Scientist: Which surface of the target does this nanobody cover?

Colleague: It lies across an arginine-rich helix end and loop, and the neighbouring strands, of ribosomal RNA large subunit methyltransferase E from Pseudomonadota. All structures and binding effects here come from a model, with nothing measured in an assay.

Scientist: Here are the sequences, numbered straight along each chain rather than by an antibody scheme.

Target: MSKRSKSSHRWLSRQRRDPFARRAASEGQVSRAHFKLEQLDRRFRLLRPGLRVLELGAAPGGWTRYLEDRLQGPRQGGLLVCVDPRPVTAGADTVVIEAAYGEAEADERLAAILGEAGVDLVLSDMAPNMSGNRTTDQARAMHLADLALDAACRWLNPGGAMAVKLFQGAGVDAWMAEVRKHFDKARLVKPEASRSESREVYAVAQGFVPETEG

Starting nanobody: DVQLVESGGGLVQPGGSLRLSCAYSGSVNDSWVFDWYRQAPGKERELVAGIGKISPNYADSTNYADSVKGRFTISRDSAKNTVYLQMNSLKPEDTAVYYCNALDPWDEKDEEYWGQGTQVTVSS

The two are predicted to dock like this:
Amino acid sequence: MSKRSKSSHRWLSRQRRDPFARRAASEGQVSRAHFKLEQLDRRFRLLRPGLRVLELGAAPGGWTRYLEDRLQGPRQGGLLVCVDPRPVTAGADTVVIEAAYGEAEADERLAAILGEAGVDLVLSDMAPNMSGNRTTDQARAMHLADLALDAACRWLNPGGAMAVKLFQGAGVDAWMAEVRKHFDKARLVKPEASRSESREVYAVAQGFVPETEG
Amino acid sequence: DVQLVESGGGLVQPGGSLRLSCAYSGSVNDSWVFDWYRQAPGKERELVAGIGKISPNYADSTNYADSVKGRFTISRDSAKNTVYLQMNSLKPEDTAVYYCNALDPWDEKDEEYWGQGTQVTVSS
């Protein structure tokens, strides 16, 4: 006879009561970014061997190592493409595009690498350089979210998924409404590894429906 | 209205095998995710294995704790409303109560459902 628990929050908190921060410090290579993605992956089951993944805002590589471990390389049919104008620490089998998504260089290199095959998952950890002006910073953050949605609409295979860093504020509701036009499901989540005072949240969407040419 | 019932536990010698079942009922669909957890006496409950789908068109995504990789396999038979944990090459440290857990990641209430557990004992 099953018991319903209303506190996944308590369960996760017990496992994660700041051991991630200590592990990151003691091991020297595990970051909060790694644990944020792991929590999303556990919640939504985003990853398996053999997927084709586009990672936007990959530098310095905090998510990239986790993705490489979960995808298990090209021998399993997988592909990881990382896009960031800054250097990304990545394994030999990972494709790195040192360019800003949304500019011609990134577009041309993505088209050459992906061709018509598309990807199964688009991930964005892009964030603006914060100026301290909340209105300006929010507008910049929503522009990066628009670029991530553009990448999803251009490169996702039917049924694919995306996860996009956002900052709660102006524009998020309208952006989520636009996402729901292209995906069967979408929701905002805040990973337990995110700092509690941060406005950082993630949009996760599943079941991409490409527009058909009328 | 979701219910989970574990079965298949028991006493087994080191090196042996067991298959656990988690039968589920109620409003469950392909977007739901399932985990097996275990708790040994005096220890914290720990994740063992999980299963779910990235989307309806994709194969199941599975994950495993490092301590069980290569020995345990999680699977799902939706026609029987059952999730399985095949446990091979069992060791004394696998002794624990095993729990099935389920949730709908898309439900913003974040409600989790747990079974009552099934005992697995590995000893000579």

The first mutant combines p.Val33Asp in CDR1 with p.Asp110Arg in CDR3. Val33 rests against the target's Arg45, and Asp110 forms salt bridges with its Arg43 and Arg187. What happens?

Colleague: It is predicted to bind much more weakly, with no reliable placement on the target. Putting a positive charge between arginines is a plausible cause, but the two mutations cannot be judged separately. The starting design remains the current lead.

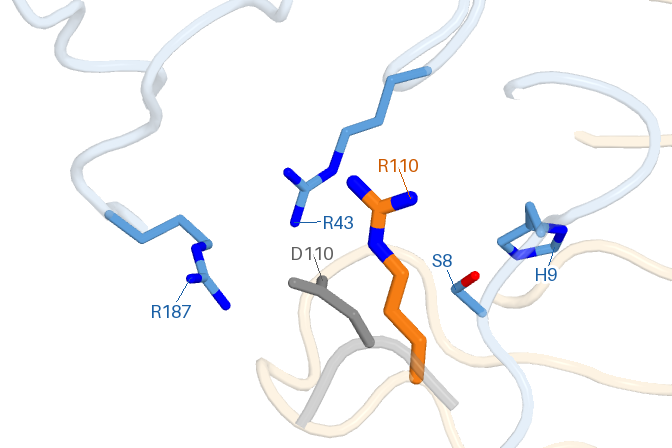
p.Asp110Arg beside target Arg43 and Arg187, with the old side chain gray, the new one orange and target residues blue. Dashes in these pictures mark polar contacts in a single prediction; the text follows the consensus of the predictions, so the two can differ.

Scientist: What about p.Asp35Asn with p.Glu112Gln? Asp35 in CDR1 makes a salt bridge to the target's Arg45, while Glu112 in CDR3 only grazes its Arg4 and Ser5.

Colleague: The model expects far weaker binding and cannot settle on a pose. Both amides keep roughly the original shape but remove a negative charge. I suspect the lost bridge to Arg45, though this pair cannot establish that.

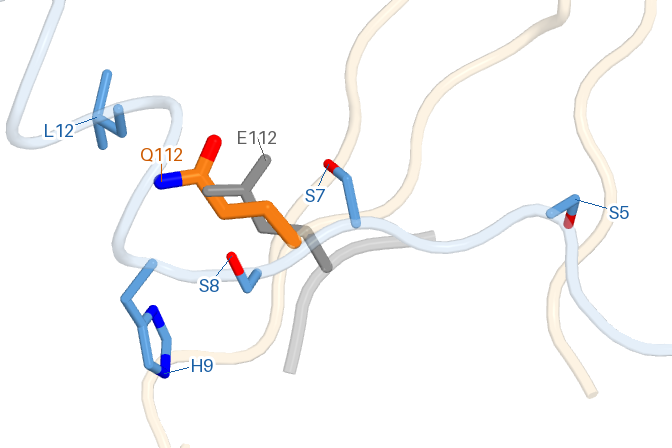
p.Glu112Gln with target Ser5, Ser8 and His9.

Scientist: In CDR2, Ser55 hydrogen-bonds to the backbone of target Gly159 and touches Gln206. How does p.Ser55Val fare?

Colleague: Predicted binding is about the same, so serine stays. Valine has no hydroxyl for that bond and only brushes the target's Asp120, Gly159 and Gln206. The binder's Tyr58 also loses contact with Gly159. These contacts appear dispensable.

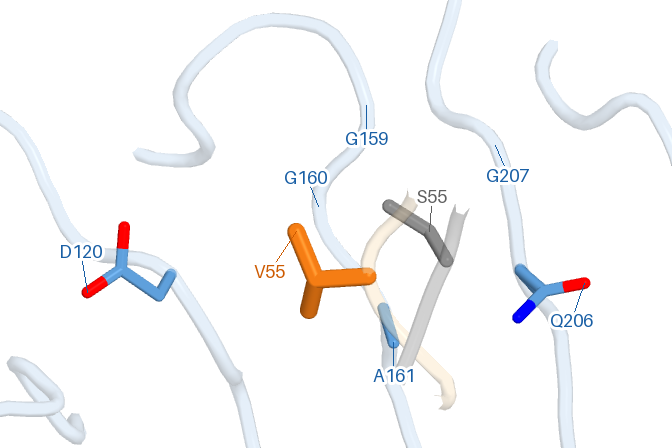
p.Ser55Val near target Asp120, Gly159 and Gln206.

Scientist: And p.Val33Ala, shortening the side chain that lies against target Arg45?

Colleague: There is no real change in predicted binding, and the mutation is not kept. Alanine still reaches Arg45, so a methyl group may be enough here.

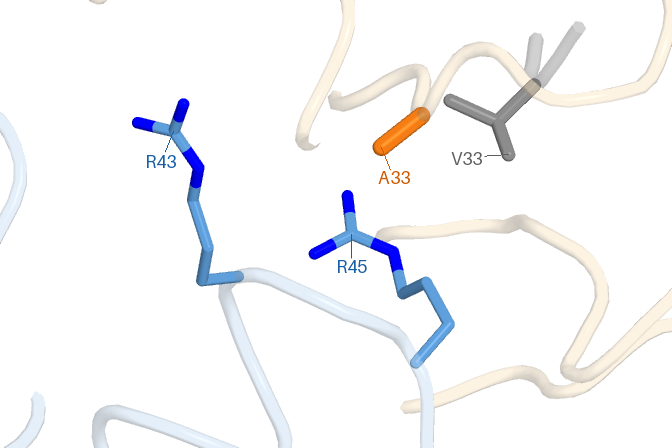
p.Val33Ala with target Arg43 and Arg45.

Scientist: What does p.Glu112Tyr do to that light contact with the target's Arg4 and Ser5?

Colleague: The mutant is predicted to bind about as tightly as the current lead, which stands. The pose shifts, and Tyr112 makes a backbone-to-backbone hydrogen bond with Ser5. The binder's Leu103 settles against target Arg43, and its Pro105 backbone bonds to that residue. The additions bring no net benefit, and the charge at 112 seems unnecessary.

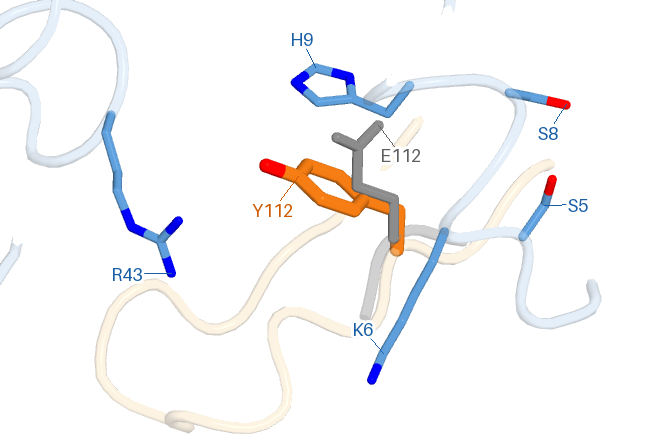
p.Glu112Tyr near target Ser5, His9 and Arg43.

Scientist: Leu103 in CDR3 makes only glancing contact with target Arg43. What comes of p.Leu103Arg?

Colleague: This mutant is predicted to bind more tightly and becomes the current lead. Arg103 lies against the target's Trp11 and Arg43 and hydrogen-bonds to the backbone of Arg42 and Arg43. Carbonyl oxygens at a helix end are good partners for a guanidinium group, which may outweigh the like charge of target Arg45 nearby. The gain comes even though the binder's Phe34 loses its backbone bond to Arg45 and Pro105 stops resting on Arg43.

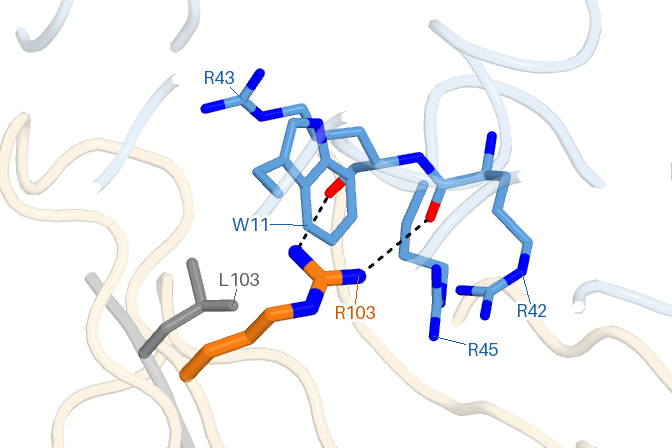
p.Leu103Arg among target Trp11, Arg42, Arg43 and Arg45.

Scientist: With Arg103 in place, how about p.Gly52Tyr? This CDR2 glycine just skims target Arg45.

Colleague: Predicted binding is much weaker. Tyr52 meets Arg45 and hydrogen-bonds to the backbone of target Leu47, but the pose moves. The binder's Leu47, Tyr58 and Ala59 lose their contacts with target Arg42, Leu51 and Arg48, respectively. New contacts from binder Ile54 to Arg48 and Pro105 to Arg43 evidently fail to compensate. The ring may need more room than this spot offers.

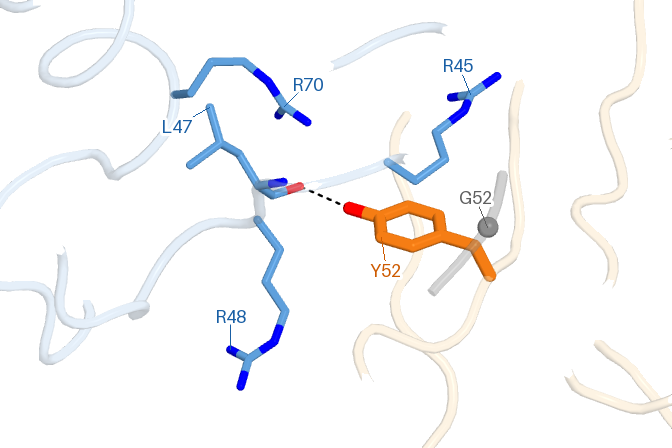
p.Gly52Tyr with target Arg45, Leu47, Arg48 and Arg70.

Scientist: Consider p.Tyr58Arg with p.Asp110Leu. Tyr58 in CDR2 covers the target's Leu51, Asp120 and Gly159 and hydrogen-bonds to Asp120. Asp110 touches Trp11 and bridges Arg43 and Arg187.

Colleague: Together they are predicted to bind more weakly, so neither is kept. Arg58 forms a salt bridge with Asp120, while Leu110 merely leans on Arg43. In the shifted pose, binder Pro105 and Trp106 gain backbone bonds, but Arg103 loses its hold on Arg43 and binder Leu47 leaves Arg42. Losing the salt bridges at 110 could explain the drop, although either mutation may contribute.

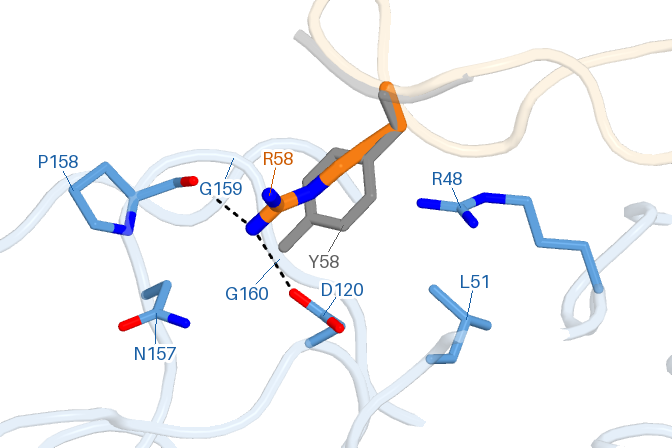
p.Tyr58Arg near target Leu51, Asp120 and Gly159.

Scientist: Gly50 and Gly52 in CDR2 both sit at the edge of contact with target Arg45. What about p.Gly50Gln plus p.Gly52Ser?

Colleague: The prediction is for much weaker binding, and no dependable pose emerges. Added side chains might crowd Arg45 or strain a backbone that needs glycine. I cannot tell which position matters more.

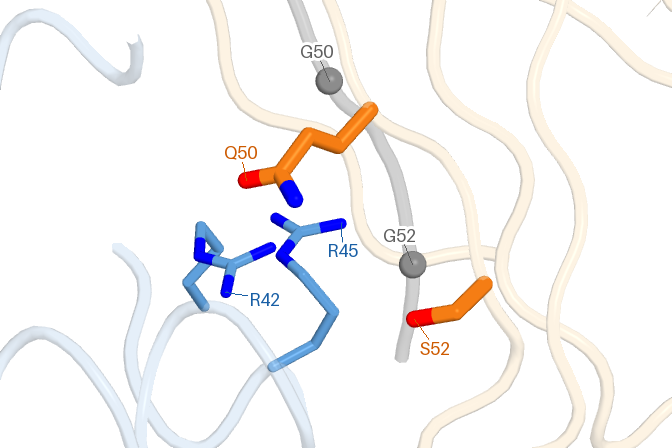
p.Gly50Gln and p.Gly52Ser with target Arg42 and Arg45.

Scientist: What if p.Asp35Ser alone replaces the salt-bridge partner of target Arg45?

Colleague: That mutant is predicted to bind far more weakly, without a trustworthy pose. Serine is polar but short and uncharged. With only one mutation involved, this points more directly to a need for the carboxylate.

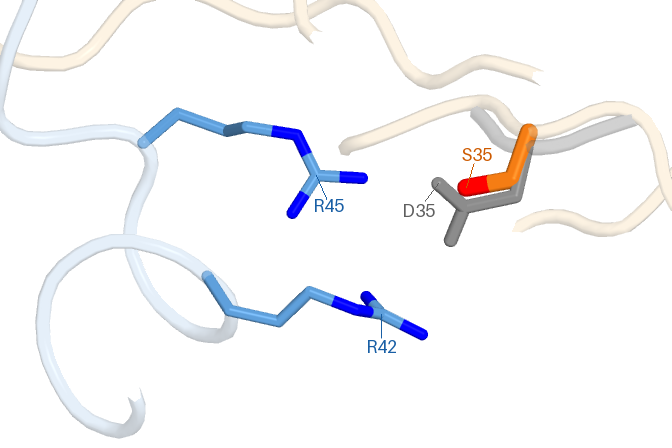
p.Asp35Ser laid onto the earlier design's pose, with target Arg42 and Arg45.

Scientist: And p.Asp35Trp, exchanging the same salt bridge for an aromatic ring?

Colleague: Again the model expects much weaker binding and finds no convincing arrangement. Tryptophan can stack against arginine, but nothing suggests that it does here. The small and bulky replacements both lack the negative charge, which is the simplest shared explanation.

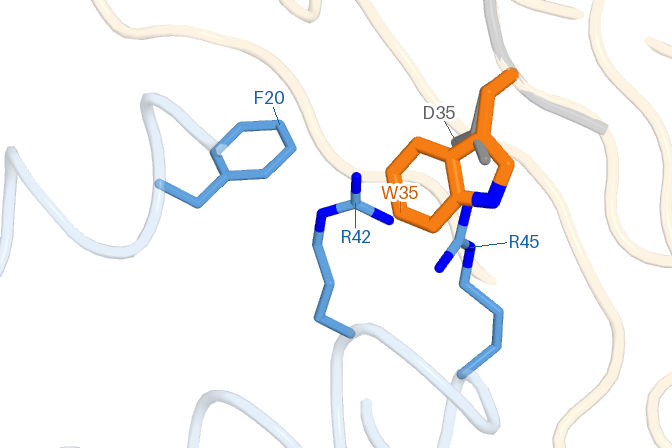
p.Asp35Trp laid onto the earlier design's pose, with target Phe20, Arg42 and Arg45.

Scientist: How does p.Gly52Asn fare, given the glycine's faint contact with target Arg45?

Colleague: It is predicted to bind much more weakly. Asn52 touches Arg45 and hydrogen-bonds to the backbone of target Phe44. The binder's Ile54, Asn57 and Asn63 gain contacts too, while Ala59 leaves target Arg48 and Ser61 leaves Arg45. Those contacts hardly explain so large a drop. Perhaps the position needs glycine's small size or backbone freedom.

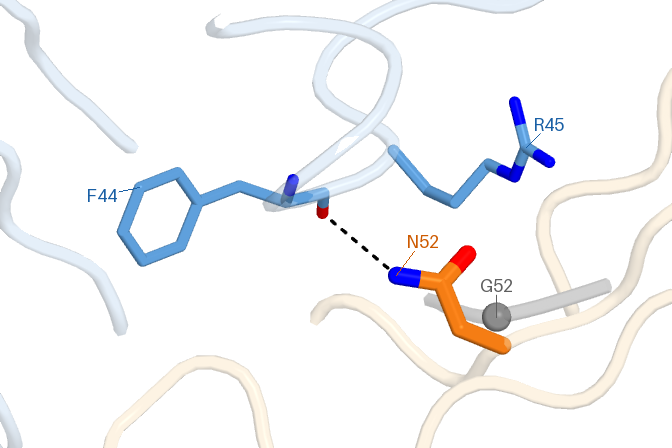
p.Gly52Asn beside target Phe44 and Arg45.

Scientist: Take p.Ser31Leu with p.Glu112Lys. Ser31 in CDR1 brushes the target's Lys185 and Gln206, and in the current lead Glu112 has a salt bridge to its Arg14.

Colleague: Tighter binding is predicted, so this becomes the current lead, carrying both mutations along with Arg103. Leu31 nestles against Lys185 and Gln206, whose side-chain carbons can suit a hydrophobic neighbour. Lys112 makes no lasting target contact. The pose shifts, with binder Leu47 leaving Arg42 and Ile54 losing its backbone bond to Gln206. The leucine's packing is a plausible source of the gain, but neither mutation is tested alone.

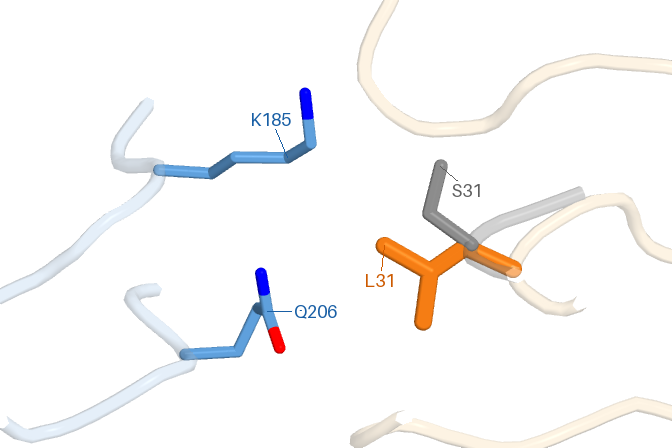
p.Ser31Leu with target Lys185 and Gln206.

Scientist: On that background, what does p.Gly52Arg do where the glycine grazes target Arg45?

Colleague: The mutant is expected to bind far more weakly and has no well-defined pose. Charge repulsion could contribute, but neutral tyrosine and asparagine also fare badly. Poor tolerance of a side chain at 52 fits them all better.

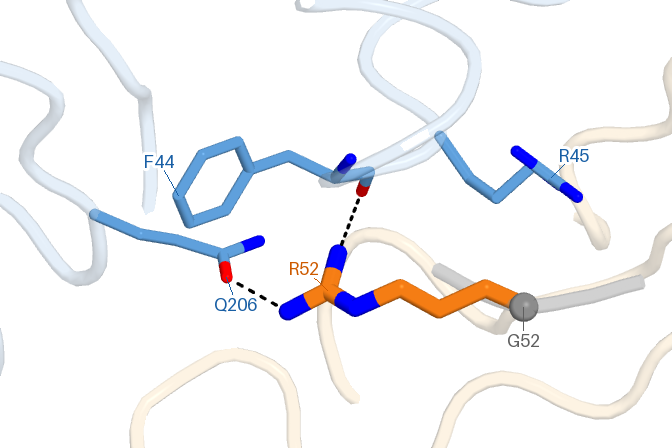
p.Gly52Arg with target Phe44, Arg45 and Gln206.

Scientist: And p.Tyr58Asp, removing the ring that rests on the target's Leu51, Asp120 and Gly159?

Colleague: Predicted binding is essentially unchanged, so tyrosine stays. Asp58 instead contacts target Arg48 and forms a salt bridge with it, which may offset the lost ring contacts.

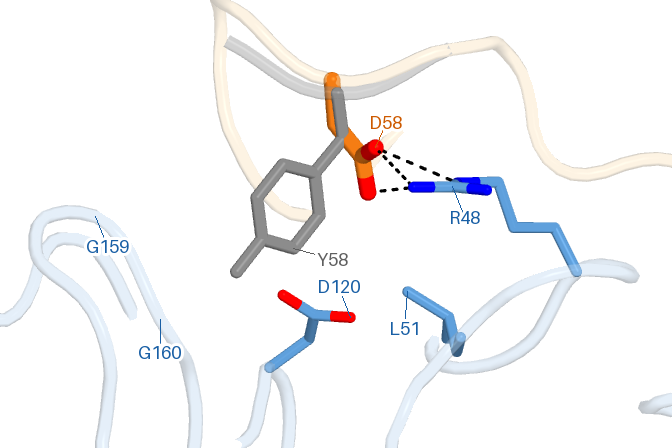
p.Tyr58Asp near target Arg48, Leu51 and Asp120.

Scientist: Which design comes out best overall?

Colleague: The one carrying p.Ser31Leu, p.Leu103Arg and p.Glu112Lys. It is predicted to bind much more tightly than the start, with a confidently modelled interface.

Final nanobody: DVQLVESGGGLVQPGGSLRLSCAYSGSVNDLWVFDWYRQAPGKERELVAGIGKISPNYADSTNYADSVKGRFTISRDSAKNTVYLQMNSLKPEDTAVYYCNARDPWDEKDEKYWGQGTQVTVSS

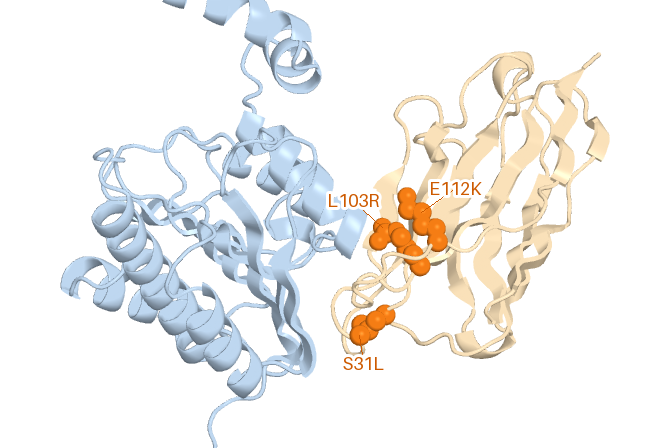
The whole final complex, with the target pale blue, the binder pale orange and side chains that differ from the start as orange spheres.

Scientist: So what does this target want from a binder?

Colleague: The predictions favor aspartate at binder position 35, paired with target Arg45, and glycine at 52 beside it. They favor arginine at 103, reaching the backbone of target Arg42 and Arg43, so a basic surface can accept a well-placed positive side chain. Leucine at 31 and aspartate at 110, which bridges Arg43 and Arg187, also look useful, though that evidence comes from paired mutations.

The binder's Trp106 spreads over target Phe44 and the strands carrying Lys185 to Arg187 and Val204 to Gln206, while Pro105 and Asp107 bond to Arg187 through their backbones. Ile54 covers target Leu46 and Ala161. None of these binder positions is mutated, so their importance is inferred from the structure alone.

Positions 33, 55, 58 and 112 each tolerate at least one substitution. The predictions argue against removing the charge at 35, adding a side chain at 52, or assuming that a new contact improves the interface as a whole.